Designing a Helical Minibinder Against Phosphoglycerate Mutase

The starting design is an 88-residue, three-helix minibinder that lays its first helix across a loop-rich surface of its target, 2,3-bisphosphoglycerate-dependent phosphoglycerate mutase. All structures and changes in binding described here are computed predictions, not laboratory measurements.

Target sequence: MKTLLIVRHAKSSWEYPVDDKDRTLKLRGIKDAHLVANHIADKINTPDVIYSSIANRALHTCAIFTRCLNYPFEKVVIKESMYDFGGSGLVETIKSCDDAVDTLMVFGHNHAITAVVNTYGSKLFDNVPTSGAVVIQFETDSWKTINDGSTILKVFPKDLK

Starting design: SRARRRRRQREVIEELGKILEIADERLQDLEDDGDDSEEAKIWKKILKIVRKIARFLIRILQNNPDVSEKSLRKIEKIVRIFQKIVNR

Along helix 1, binder Glu14 lies against target Asp84 and Phe85, and binder Lys18 forms a salt bridge with target Asp20. An acidic stretch follows, in which Glu21 and Asp24 pair with target Arg8, Glu25 with target Arg23, Asp29 with target Lys11 and Lys26, and Asp32 with target Arg28. Binder Ile22 and Arg26 rest on target Trp14, while binder Leu20 and Ile58 meet target His111. This is the first working design. Each candidate adds binder mutations to the working design and replaces it only if predicted to bind better.

The first candidate, K18N+E25L+D29A, is predicted to bind far worse. It cannot be placed reliably on the target, so its new contacts are unknown. All three original side chains form salt bridges, and removing their charges together plausibly costs too much attraction.

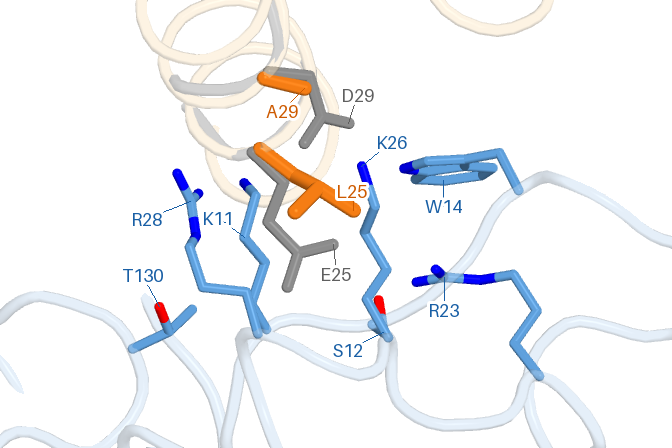
E25L and D29A are laid onto the earlier pose near target Lys11, Ser12, Arg23 and Lys26, with old side chains gray, new ones orange and target residues blue. Dashes in these pictures mark polar contacts in a single prediction; the text counts only contacts that most of the models share.

E14Q+R55L comes out ahead in the prediction and becomes the working design. Glu14 holds a negative charge near target Asp84, whereas neutral Gln14 hydrogen bonds to it. On helix 2, Arg55 only grazes the target, while Leu55 settles against target His111. Either change could help, and the gain comes even though binder Glu25 loses its bridge to target Arg23.

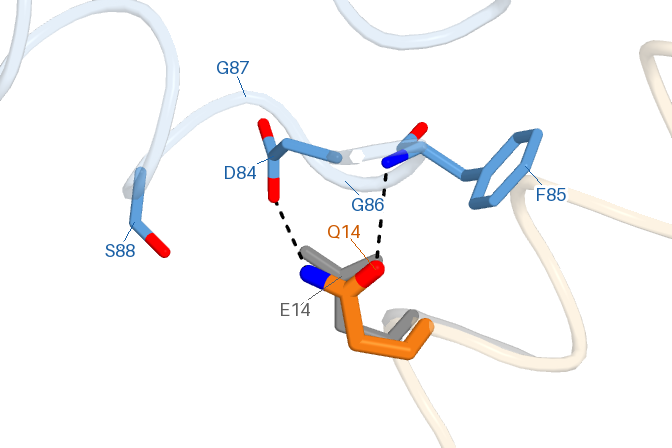
E14Q is shown beside target Asp84, Phe85 and Gly86.

E25H+N87I is computed to be highly unfavorable, and no dependable complex emerges. Binder Asn87 is peripheral, but Glu25 hydrogen bonds to both the side chain and backbone of target Ser12 and touches target Thr130. A histidine ring probably cannot reproduce that arrangement, making E25H the likelier cause.

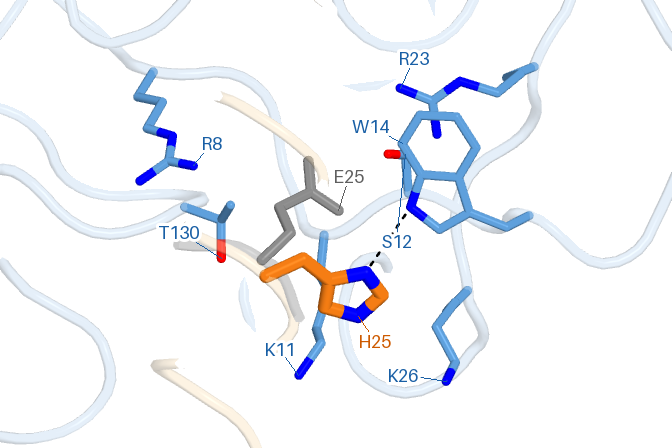
E25H appears among target Lys11, Ser12, Arg23 and Thr130.

The candidate K18E+D29Q+I58S is a poorer predicted binder. Glu18 still touches target Phe85 but now confronts target Asp20 with a like charge. Gln29 gives up the bridges to target Lys11 and Lys26, and Ser58 loses an already faint contact. Poorer charge matching is the natural inference.

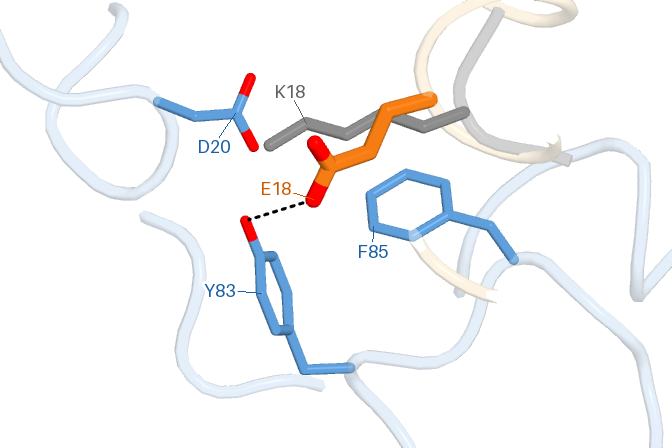
K18E is shown with target Asp20, Tyr83 and Phe85.

D29Y+D32N+I58V comes out behind in the prediction. Neither Tyr29 nor Asn32 keeps a stable contact, and the binder adopts a different pose, with Val58 against target Leu59 and Phe73. The salt bridges of the two aspartates may therefore help set where the helix lies.

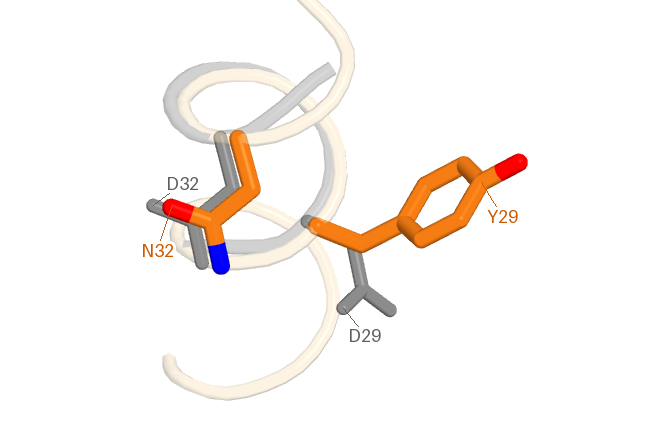
D29Y and D32N are shown with the old binder laid onto the new pose, with no target residue near enough to draw.

I13M+E21D+E25L is predicted to be damaging. Met13 stays marginal, like the isoleucine before it. Asp21 keeps the bridge to target Arg8 but loses hydrogen bonds to target His9 and Asn110. Leu25 leans on target Trp14 and has no polar group to offer target Ser12. Binder Lys18 also loses its salt bridge, so several polar losses could contribute.

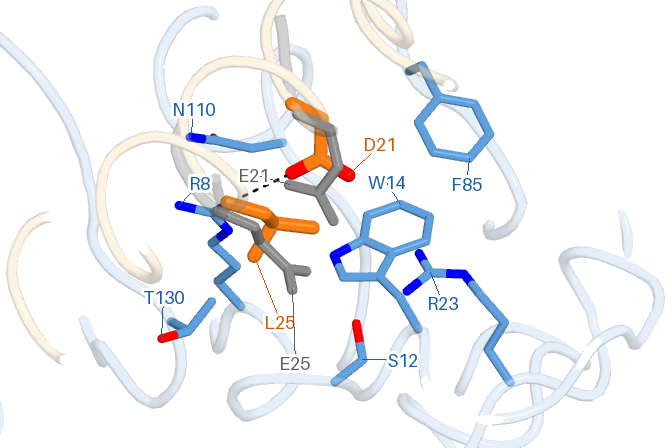
E21D and E25L are seen with target Arg8, Ser12, Trp14 and Asn110.

K18Q+L20M+E31D is predicted to be tolerated but brings no gain, so it is not kept. Gln18 replaces the salt bridge to target Asp20 with a hydrogen bond and stays on target Phe85. Met20 covers target His111 as leucine does, and binder position 31 has little contact to lose. A neutral polar partner seems able to serve target Asp20.

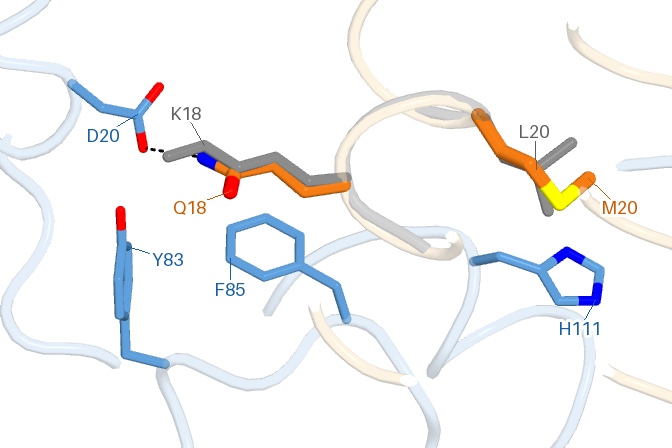
K18Q and L20M are drawn with target Asp20, Phe85 and His111.

With I13R+D29F+R51K, the design is predicted to bind much worse. Arg13 gains a hydrogen bond to the backbone of target Gly86. However, Phe29 merely lies against target Lys26, where aspartate pairs with its charge, and Lys51 drops the arginine's salt bridge and hydrogen bond to target Asp126. The lost charge pairs apparently outweigh the new contacts.

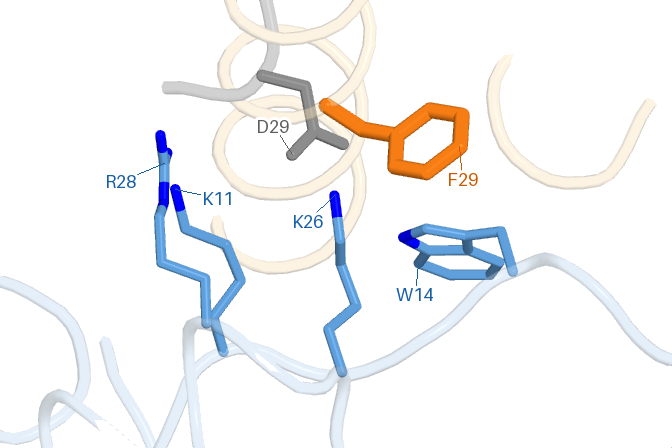
D29F is shown near target Lys11, Trp14, Lys26 and Arg28.

G17T+D24Y+R26Y is a far poorer predicted binder, with no trustworthy placement. In the working design, Gly17 sits close to target Phe85, Asn110 and His111, Asp24 engages target Arg8 and Asn127, and Arg26 lies on target Trp14. Added bulk and lost charge are both possible causes.

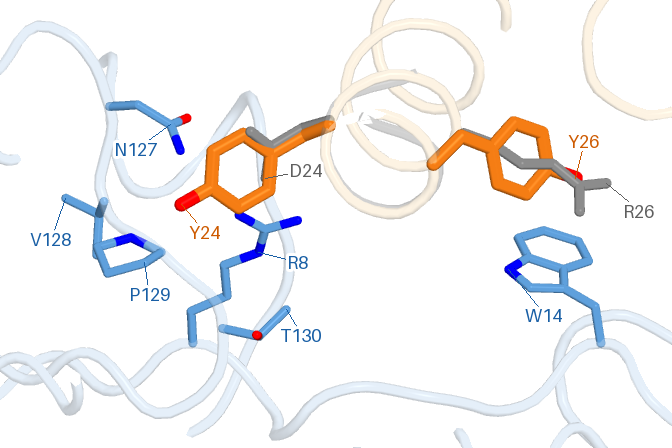
R26Y and D24Y are laid onto the earlier pose near target Arg8, Trp14 and Asn127.

Q14L+G17T+D24E falls far behind in the prediction and again yields no reliable pose. Leucine cannot make the side-chain hydrogen bonds of Gln14, and Glu24 keeps its charge but changes its reach. The shared G17T casts suspicion on binder position 17, although both candidates also alter Asp24.

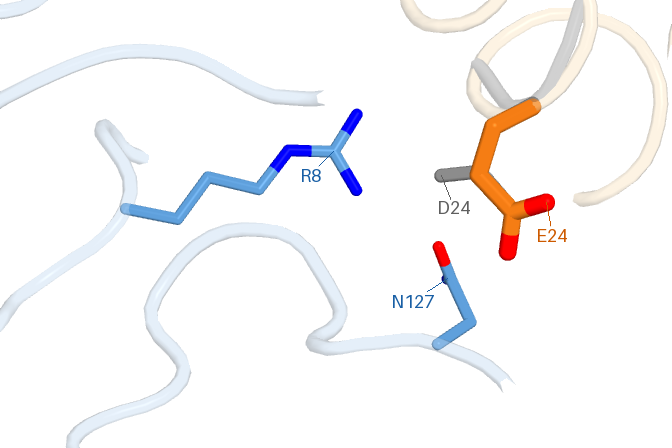
D24E is laid onto the earlier pose beside target Arg8 and Asn127.

Q14E+S71T is computed to be neutral, and the working design stands. Restored Glu14 again sits near the like charge of target Asp84, perhaps compensated by hydrogen bonds to the backbone of target Phe85 and Gly86. Binder position 71 stays out of the interface. This reversal suggests that the earlier gain owes more to replacing Arg55 than to neutralizing Glu14.

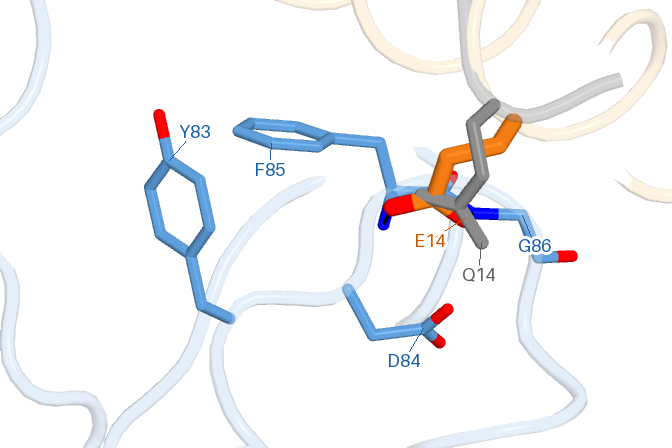
Q14E appears with target Tyr83, Asp84, Phe85 and Gly86.

K18R+E21D+R26K is predicted to bind better, and all three mutations are carried forward. Each preserves charge while changing shape. Arg18 keeps target Asp20 and Phe85 as partners, Lys26 stays on target Trp14, and the shorter Asp21 still bridges to target Arg8, though without the hydrogen bonds to target His9 and Asn110. The contacts do not clearly explain the gain. Since Asp21 is acceptable here, E25L becomes the main suspect in I13M+E21D+E25L.

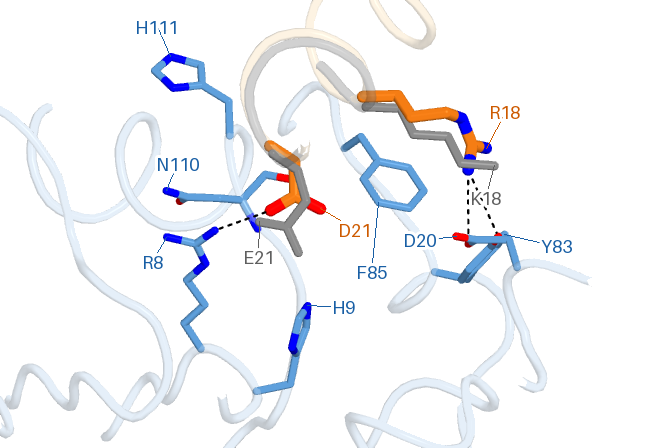
E21D and K18R are shown with target Arg8, His9, Asp20, Phe85 and Asn110.

R8I+L20D+L55E is predicted to be advantageous and gives the new working design. The mutated sites change little: binder position 8 remains off the interface, Asp20 takes leucine's place against target His111, and Glu55 only brushes that ring, as Leu55 does by this stage. Elsewhere, binder Arg51 trades a hydrogen bond to target Asp126 for one to Asn127, and binder Gln62 gains one to the backbone of target Gly86. Helix 2 may be seated better, but no single mutation can be credited.

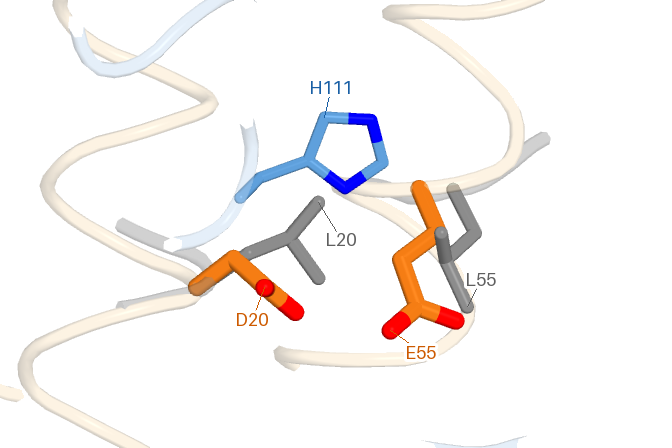
L20D and L55E are drawn beside target His111.

G17S+D29Q+Q62M is computed to be strongly unfavorable. Ser17 presses on target Phe85 where glycine leaves room, and binder Asp20 comes away from target His111. Gln29 again forfeits the bridges to the target lysines, and Met62 loses the hydrogen bond to target Gly86. Crowding and polar losses may both count.

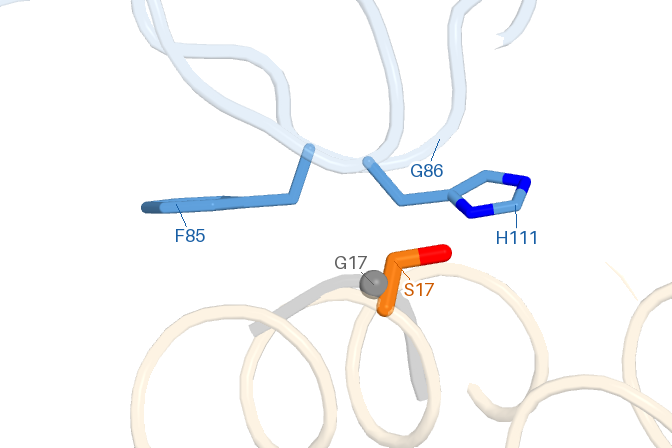
G17S is shown among target Phe85, Gly86 and His111.

The candidate D20E+E25R+E55Q is predicted to bind far worse. Arg25 still hydrogen bonds to target Ser12, but it brings positive charge close to target Arg8 and Arg57. Glu20 loosens its contact with target His111, Gln55 remains peripheral, and binder Arg18 loses its salt bridge. Repulsion in a basic site that suits glutamate is the simplest interpretation.

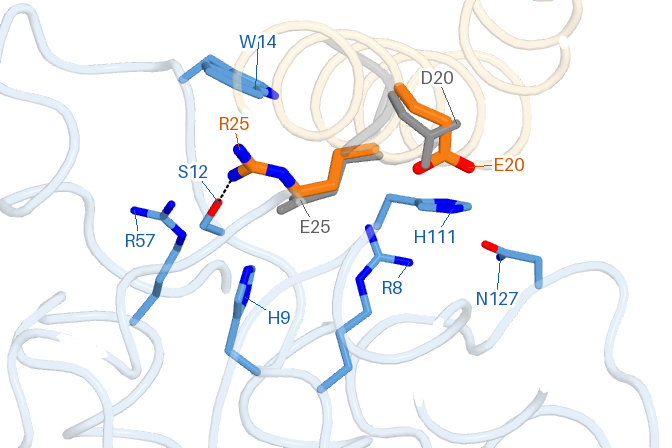
E25R and D20E appear with target Arg8, Ser12, Arg57 and His111.

G17M+R18V+Q28T comes out well behind in the prediction. Met17 lodges against target Phe85, Gly86 and His111, while nearby binder Gln14 loses its hydrogen bonds, as though the new bulk displaces the helix. Val18 retains contact with target Phe85 but cannot bond to target Asp20 or Tyr83. A new hydrogen bond from Thr28 to target Lys11 does not make up the large deficit.

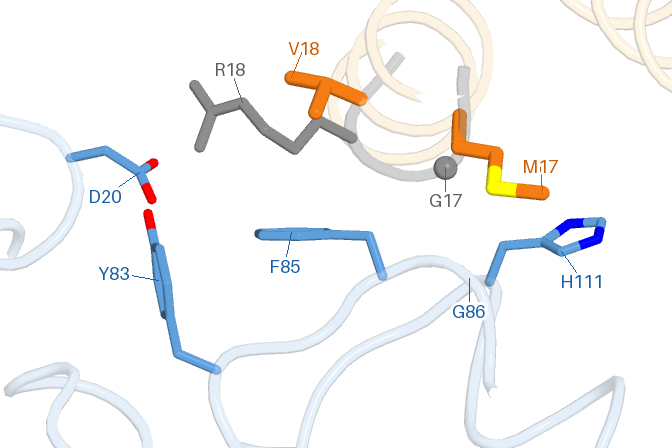
G17M and R18V are seen with target Asp20, Tyr83, Phe85 and His111.

I22R+E55W is predicted to be tolerated, without improvement, and is set aside. Arg22 rests on target Trp14 as isoleucine does, although binder Lys26 leaves that ring. Trp55 spreads over target His111 and Thr114, covering far more than glutamate, yet the extra contact brings no net benefit.

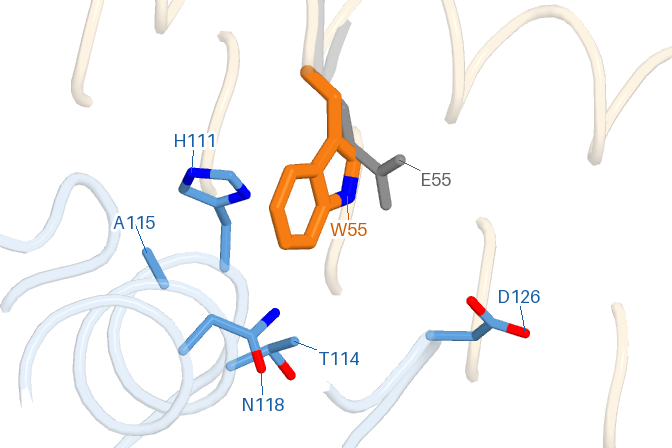
E55W is shown near target His111, Thr114 and Asp126.

Q14G+G17N is predicted to be severely damaging, leaving the binder's position uncertain. Gly14 removes the side chain that bonds to target Asp84 and Phe85 and may weaken the helix. Asn17 adds bulk where the helix appears to have little clearance.

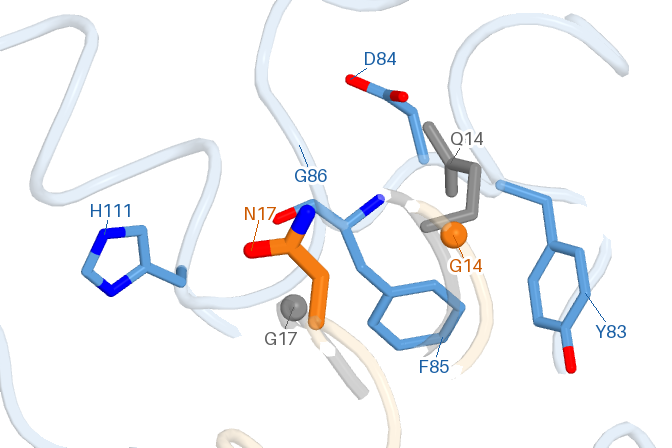
G17N and Q14G are drawn with target Asp84, Phe85, Gly86 and His111.

The best design overall carries R8I+E14Q+K18R+L20D+E21D+R26K+R55E, with position 55 passing through leucine on the way. It is a far better predicted binder than the starting design, and its interface is modelled with confidence.

Final design: SRARRRRIQREVIQELGRIDDIADEKLQDLEDDGDDSEEAKIWKKILKIVRKIAEFLIRILQNNPDVSEKSLRKIEKIVRIFQKIVNR

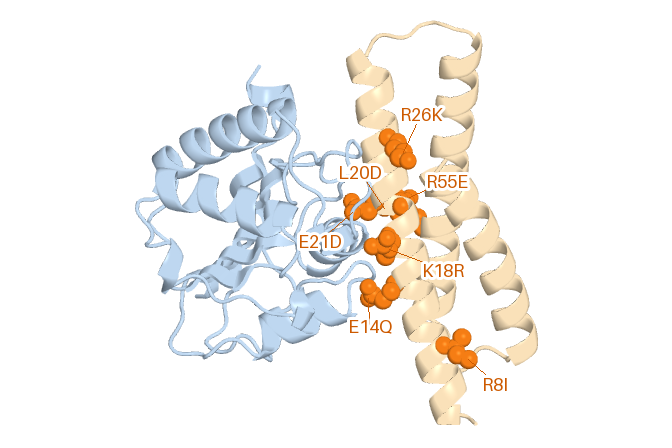
The final complex shows the target in pale blue and the binder in pale orange, with side chains that differ from the start as orange spheres.

Against this target, the predictions favor a helix that presents acidic side chains to a basic surface. Binder position 21 takes aspartate or glutamate and joins Asp24 at target Arg8. Glu25 bonds to target Ser12, Asp29 pairs with target Lys11 and Lys26, and Asp32 meets target Arg28. Every candidate that replaces Glu25 or Asp29 is predicted to bind worse, so neutral, hydrophobic or positive substitutes there are best avoided.

Around target Phe85, the predictions favor glutamine or glutamate at binder position 14, glycine at 17, and a long hydrogen bond donor at 18. Arginine, lysine and glutamine at 18 all reach target Asp20, whereas short or acidic residues there appear only in poorer candidates. Every side chain tried at 17 accompanies a large predicted loss, which suggests that this position should stay as small as possible.

Binder positions 20 and 55, near target His111, and 22 and 26, on target Trp14, are more permissive, while Arg51 and Gln62 add hydrogen bonds from helix 2. Because the mutations come in groups, these preferences are inferences from recurring patterns. Together they favor matching the target's charges and leaving room for close approach over adding hydrophobic bulk.